# A nanobody against MgrA: the interface by substitution

One arginine, standing on a loop of the target, lay against a cluster of hydrophobic side chains from the starting nanobody. The target was the HTH-type transcriptional regulator MgrA from Pirellulaceae, and the sequence used may represent a single domain. Every structure and binding outcome described here came from computational prediction, with nothing measured.

Target sequence: MSDTNHQSLADEIGKKNAFSSPQQEAYLNLARTYENLSTKFSHLFKQHGLSAPQYNALRILRGEGRPLQIYQIAERMITRQTDITRLIERLEKSDLIKRERCEEDRRVVWITLTPTARRKLKRLDGPLESLHSQQFQGLSKAELSQLNQLLFRARKPS

Starting nanobody: QVQLQESGGGLVQAGGSLRLSCAASGQTSGIIFMGWFRQAPGKEREFVALIRKKDGKTYYADSVQGRFTISRDNAETTVYLQMNSLKPEDTAVYYCAAIQANPKSGGRPFDYWGQGTQVTVSS

Structure prediction before any mutation:
Amino acid sequence: MSDTNHQSLADEIGKKNAFSSPQQEAYLNLARTYENLSTKFSHLFKQHGLSAPQYNALRILRGEGRPLQIYQIAERMITRQTDITRLIERLEKSDLIKRERCEEDRRVVWITLTPTARRKLKRLDGPLESLHSQQFQGLSKAELSQLNQLLFRARKPS
Amino acid sequence: QVQLQESGGGLVQAGGSLRLSCAASGQTSGIIFMGWFRQAPGKEREFVALIRKKDGKTYYADSVQGRFTISRDNAETTVYLQMNSLKPEDTAVYYCAAIQANPKSGGRPFDYWGQGTQVTVSS
Repeated sequence: MSDTNHQSLADEIGKKNAFSSPQQEAYLNLARTYENLSTKFSHLFKQHGLSAPQYNALRILRGEGRPLQIYQIAERMITRQTDITRLIERLEKSDLIKRERCEEDRRVVWITLTPTARRKLKRLDGPLESLHSQQFQGLSKAELSQLNQLLFRARKPS
Repeated sequence: QVQLQESGGGLVQAGGSLRLSCAASGQTSGIIFMGWFRQAPGKEREFVALIRKKDGKTYYADSVQGRFTISRDNAETTVYLQMNSLKPEDTAVYYCAAIQANPKSGGRPFDYWGQGTQVTVSS
């Protein structure tokens, strides 16, 4: 390893005492890293009238390409939505999705993507690919693969 | 409950056509959608086409739009996938799928899958 002073989260935030645990340090590192990486994405989504959860839901619908129920959208989202119904209502209000009640069971609602949403997603695809290509510049492909595996293991329940 | 039987797969040259069939049997009342998904080696299963039983409205994946046509027979227990202008990237196992209303109010619909039929498109 290098003999130079290694930068750490403790150095970045001016922390004088050790973290209480490796778990605390890892958690805080994840929070700071996510904040640093997500800012440009949030700005881009805002320019197109979207939040990150709204974009995620629309991308799920495009990727599936067929009618989905609300729970199918919710279970595929990156972050848990405490009020998925409100998220869906906002998307409908913006003409980004359509709702259709199932005639066989009026409590079942089918969700489809509108042409307006498809165009909005298409305009975002290039800029988003460019932003992703700029992420993690300090890591090799092998290190990114390891990071992905470690993050998955960290959240898998036992 | 619902059994799905696919047929019509095979080997075809690029640019060619195939027609897949899927017959539903068993307790078929309450089927909302029938259609097709596919899975290429090493890839996740992906949507191809659906038809809504009630009114025949069709849905297609972007990758097959304009080349594939889903249809059904008059009895509405058999669906067909007409695959035209086939490309090597269409090579996959094609699975018939059905989505059936749950008779319990508010219950989630049931998903049924056939065993799949191989489609191979040679260049």

Residues are numbered sequentially along each chain, without an antibody numbering scheme. The arginine was target R66, met by the binder's framework residues F37 and F47 and by L50 of CDR2. Nearby, binder F33 and Y59 rested on target P67, while I32, F33 and P109 touched W110 on a target strand. Binder R52, K54 and D62 formed salt bridges with target E100, E103 and R118, respectively. CDR3 reached from the target's acidic loop around E104 to Y71 on a helix.

Each design was made from the incumbent, the best design up to that point, and was compared with it.

## CDR3 and the P67–W110 surface

P109S, in CDR3, was predicted to bind better. The proline had rested against target Q69 and W110. Serine kept the W110 contact and hydrogen-bonded to Q69 through both backbone and side chain, while binder I99 also came to lie on W110. Proline has neither a backbone NH nor a hydroxyl, so serine was probably the better partner for a polar glutamine. This design became the incumbent.

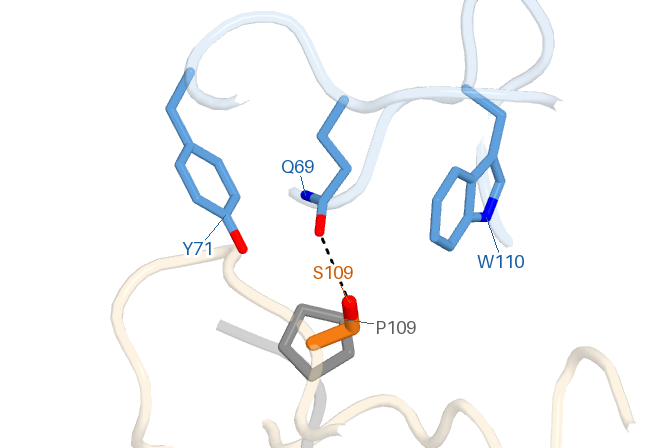
P109S beside target Q69, Y71 and W110, with the old side chain in gray, the new one in orange and target residues in blue. Throughout, dashed lines are the polar contacts of just the one model drawn; the text goes by what most predictions agree on, which may be fewer bonds.

With F33L, in CDR1, predicted affinity decreased sharply. The phenylalanine had lain against both target P67 and W110, and the leucine variant could not be placed with confidence. Leucine is hydrophobic too, but it is smaller and lacks a flat face, which suggests that these two target rings favored an aromatic partner.

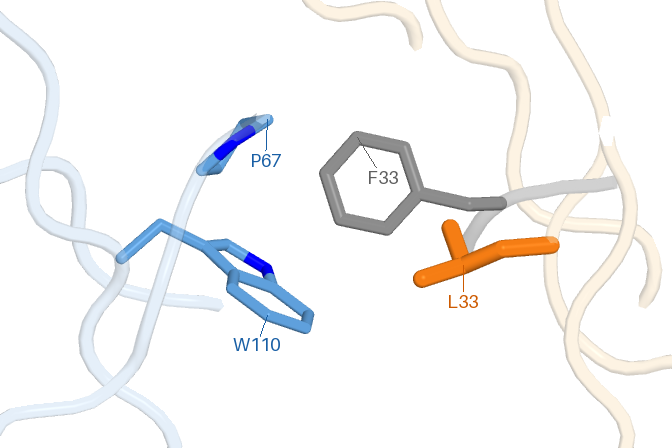
F33L with target P67 and W110.

The CDR3 substitution G106P was inferior by the score. Glycine had only grazed target R107. Proline made fuller contact with it, but binder P103 lost its backbone hydrogen bond to the same arginine. Restricting a flexible turn may have cost more, in this version of the loop, than the added contact returned.

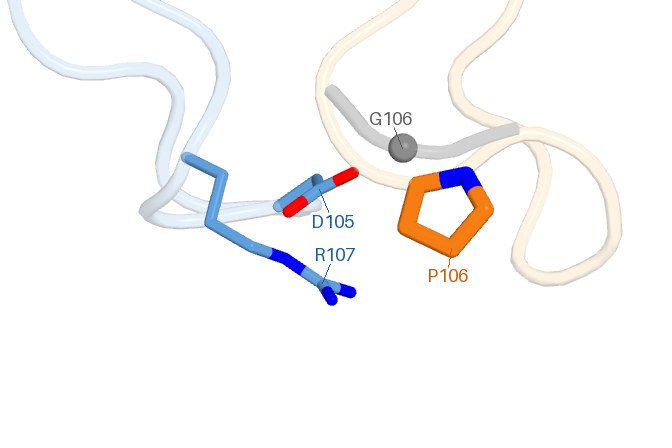
G106P near target D105 and R107.

## Around target R66 and Y71

The predicted effect of L50D, in CDR2, was strongly negative. Leucine had pressed against target R66, and with aspartate no reliable complex emerged. An acid beside an arginine can look attractive, but arginine also offers a long aliphatic stem and a flat face to nonpolar neighbors. A short, charged side chain probably could not replace that packing.

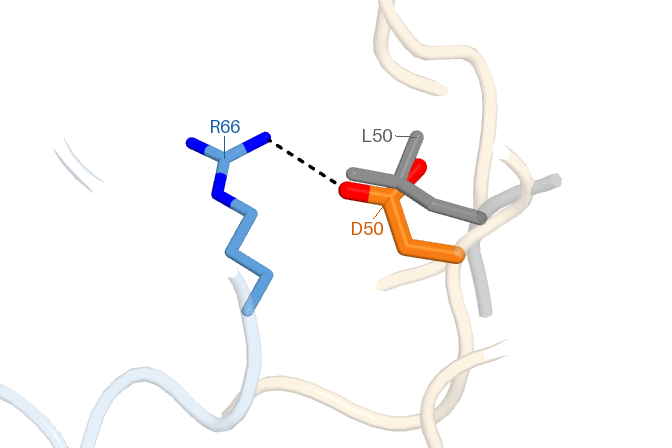
L50D next to target R66.

R108Y, in CDR3, was predicted to bind far worse. The binder's arginine had lain against target Y71, whereas the tyrosine variant had no dependable binding mode. Two tyrosines can stack, but a rigid ring may have fitted this loop less readily than a long, flexible cation. Without a credible structure, the cause remained uncertain.

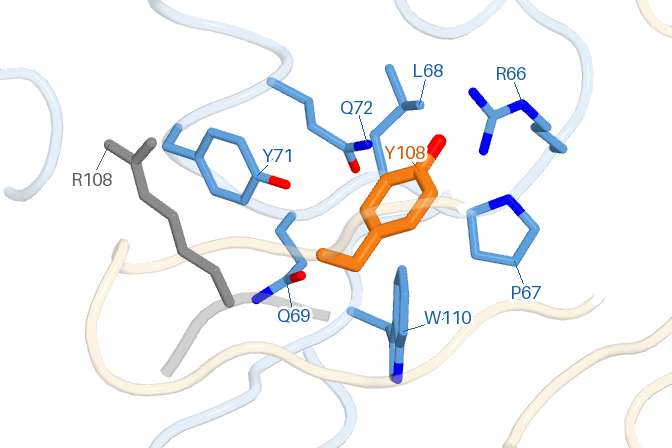
R108Y, laid onto the earlier design's pose, among target residues including Q69, Y71 and Q72.

Y59M, in CDR2, was greatly inferior by the score. The tyrosine had covered parts of target R66 and P67, and the methionine variant failed to settle into a convincing position. Aromatic rings commonly stack on proline, and a flexible methionine was plausibly a poor substitute for that broad surface.

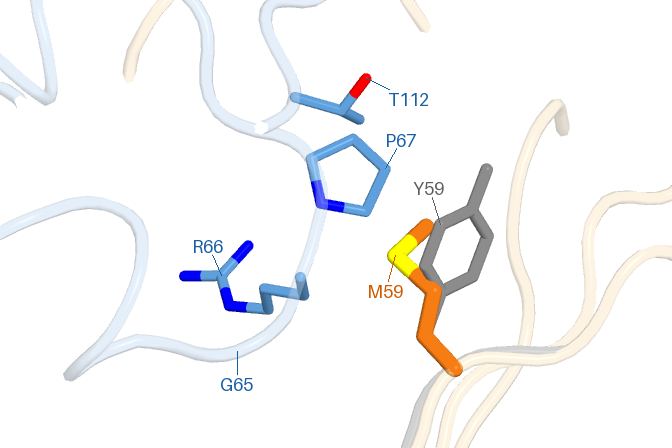
Y59M, laid onto the earlier design's pose, beside target G65, R66, P67 and T112.

## The acidic loop and target Q69

Predicted affinity increased when G56A in CDR2 was combined with A101L in CDR3. Position 56 had no persistent target contact as either residue. Binder A101 had only skimmed target C102, E104 and D105, whereas leucine reached target V108, a natural hydrophobic partner.

The surroundings shifted as well. Binder I32 moved from target C102 to E104, and I99 left W110. Binder Y59 gained a hydrogen bond to target E100, and binder R108 a salt bridge with target E75. The leucine contact offered a plausible explanation, but neither substitution was tested alone, so the gain belonged to the pair. Both were carried forward with S109.

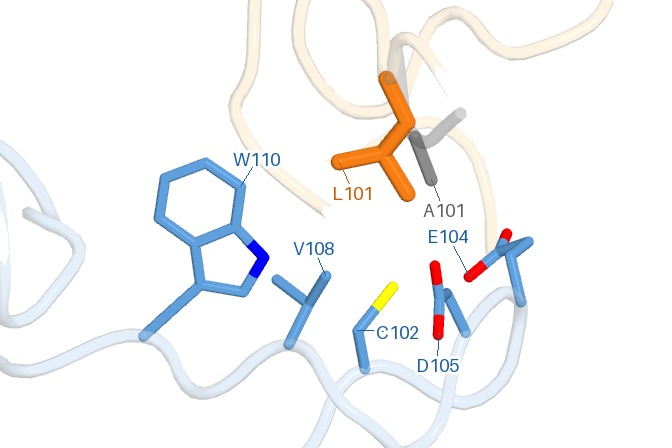
A101L beside target C102, E104, D105, V108 and W110.

R108Y, made on this new incumbent, was predicted to bind worse. Tyrosine kept the contact with target Y71 but could not keep the arginine's salt bridge with E75. Neighboring binder S109 also gave up its hydrogen bonds to target Q69 and bonded to Y71 instead. Since R108Y had already done badly on an incumbent without the E75 bridge, disturbance of the loop probably contributed too.

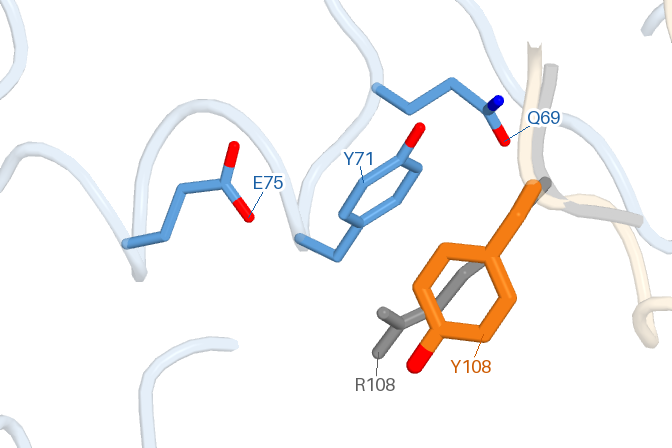
R108Y with target Q69, Y71 and E75.

G107V, in CDR3, had a negative predicted effect. Valine preserved the glycine's backbone hydrogen bond to target Q69 and added packing against target R107 and V108. However, binder S109 lost its hydrogen bonds to Q69. A branched side chain may have forced the turn into a different shape, trading well-placed polar interactions for less useful surface contact.

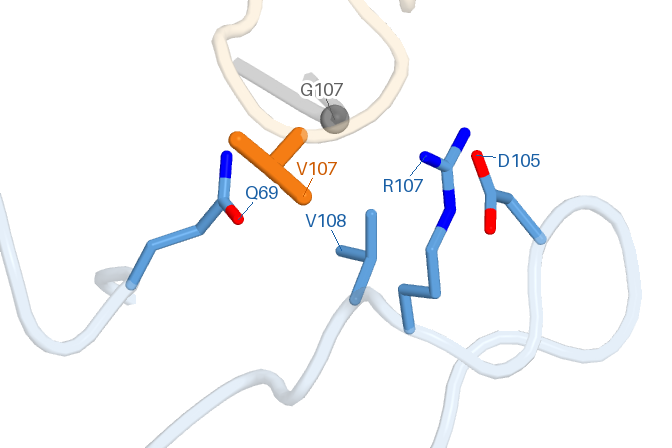
Binder G107V among target Q69, D105, R107 and V108.

S109P, which restored the starting residue, brought a large decrease in predicted affinity. The serine's hydrogen bonds to target Q69 gave way to glancing contact with Q69 and Y71, and binder Y59 lost its bond to target E100. Serine had now outperformed proline in two backgrounds, supporting the inference that hydrogen bonding to Q69 mattered.

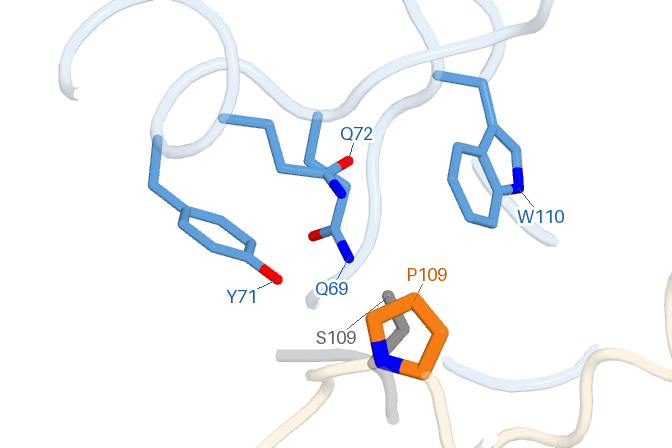
S109P near target Q69, Y71, Q72 and W110.

## Side chains facing R66, Y71 and W110

L50P was predicted to bind much worse. In place of the leucine's packing on target R66, there was no trustworthy arrangement of the two proteins. Proline is nonpolar but short, and it can distort the strand leading into CDR2. Like aspartate, it probably lacked the hydrophobic reach that leucine supplied.

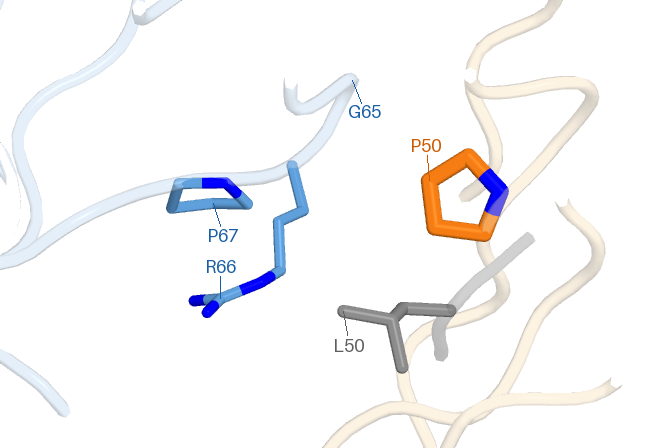
L50P beside target G65, R66 and P67.

The predicted effect of R108D was heavily negative. The binder's arginine had contacted target Y71 and paired with E75, and the aspartate variant could not be positioned reliably. Aspartate would be expected to fall short of the tyrosine ring while bringing negative charge toward the glutamate.

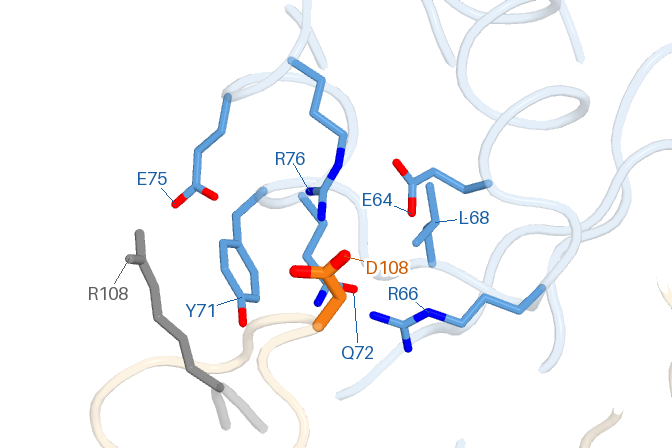
R108D, laid onto the earlier design's pose, among target residues including R66, Y71, E75 and R76.

I32L in CDR1, together with R108Y, was far inferior by the score. Binder I32 had rested on target E104 and W110, and binder R108 had engaged Y71 and E75. The double variant yielded no convincing complex. R108Y alone had cost less on this same incumbent, so the changed branching at position 32 probably added to the damage, although I32L was never tested by itself.

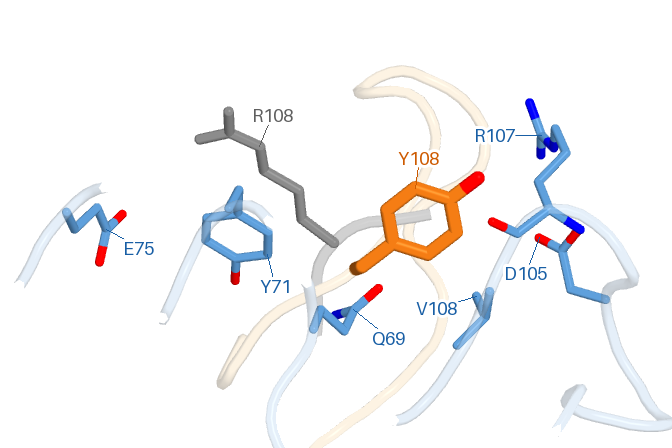
R108Y, from the design that also carried I32L, with target Q69, Y71, E75, D105, R107 and V108.

D111I, near the end of CDR3, was predicted to bind better. The aspartate had formed a salt bridge with target R66, which isoleucine only brushed, and binder Y59 lost its hydrogen bond to target E100. These contacts did not explain the gain, though they suggested that neither interaction was essential. The design became the incumbent, keeping S109, A56 and L101.

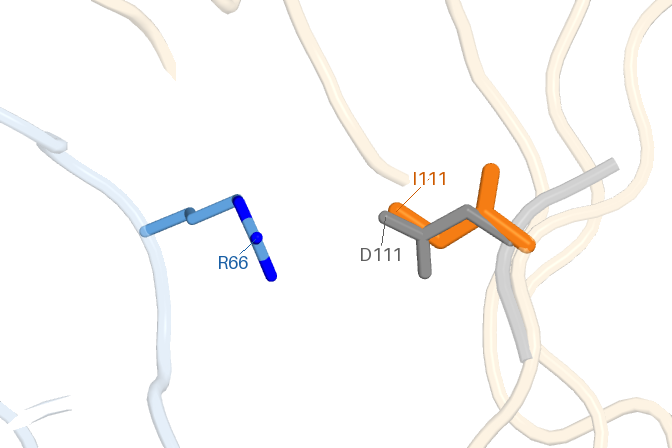
D111I next to target R66.

## The CDR3 turn and the P67 contacts

Combining G106P with R108Y left predicted affinity about unchanged. Proline again made fuller contact with target R107 than glycine had. Tyrosine lay on target Y71, as had the arginine, which no longer bridged to E75 in this incumbent. Binder L101 moved from target V108 to E104, binder G107 gained a backbone hydrogen bond to target D105, and S109 touched W110. Binder K57 lost a salt bridge with target E100.

Each substitution had been unfavorable alone on earlier incumbents. They may have accommodated each other, or the new background may have been more tolerant. The incumbent was retained.

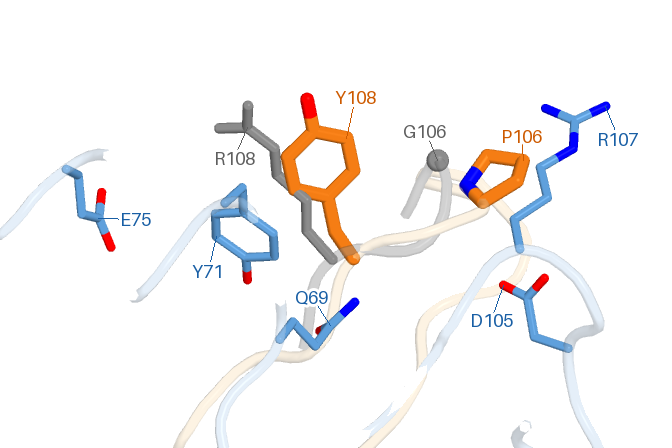
R108Y and G106P with target Q69, Y71, E75, D105 and R107.

F33P in CDR1, paired with Y59H in CDR2, was predicted to bind far worse. Proline lost the phenylalanine's contact with target P67 and scarcely reached W110, while histidine stayed on P67 as tyrosine had. Binder K54 exchanged its salt bridge with target E103 for packing and a backbone hydrogen bond at E104, and binder D55 came close to the like-charged E103. Losing the ring at position 33 fitted the F33L result, but the two substitutions' contributions could not be separated.

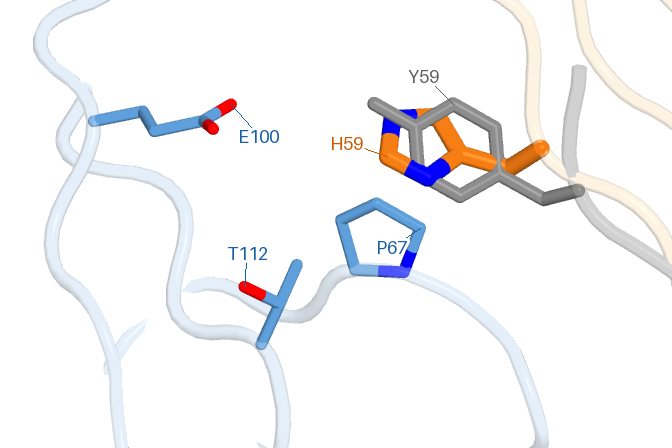
Y59H, from the design that also carried F33P, beside target P67, E100 and T112.

## The resulting interface

The best design overall carried G56A, A101L, P109S and D111I. It was predicted to bind far better than the starting nanobody, with moderate confidence in the modelled interface.

Final nanobody: QVQLQESGGGLVQAGGSLRLSCAASGQTSGIIFMGWFRQAPGKEREFVALIRKKDAKTYYADSVQGRFTISRDNAETTVYLQMNSLKPEDTAVYYCAAIQLNPKSGGRSFIYWGQGTQVTVSS

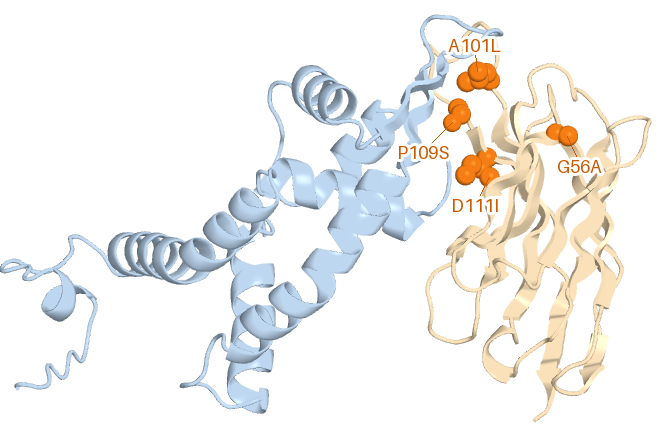
The final complex, with the target in pale blue, the binder in pale orange and the side chains that differ from the start as orange spheres.

The predictions favored a hydrophobic and aromatic center: binder L50 against target R66, F33 across P67 and W110, and Y59 on P67, with I32 probably best kept beside W110. Binder F37 and F47 also lay on R66, and R52, K54, K57 and D62 supplied salt bridges, but none of these was varied.

In CDR3, the predictions favored serine at 109 and glycine at 107 for hydrogen bonding to target Q69. Arginine at 108, against target Y71, and glycine at 106 were the safest choices, although tyrosine and proline were tolerated together in one background. Leucine at 101, reaching target V108, was favored in combination with A56, and isoleucine was preferred to aspartate at 111.

The predictions argued against removing the aromatic rings at 33 and 59, placing acids at 50 or 108, and putting proline at 50 or 109. They also disfavored extra bulk in CDR3 when it came at the expense of the hydrogen bonds to target Q69.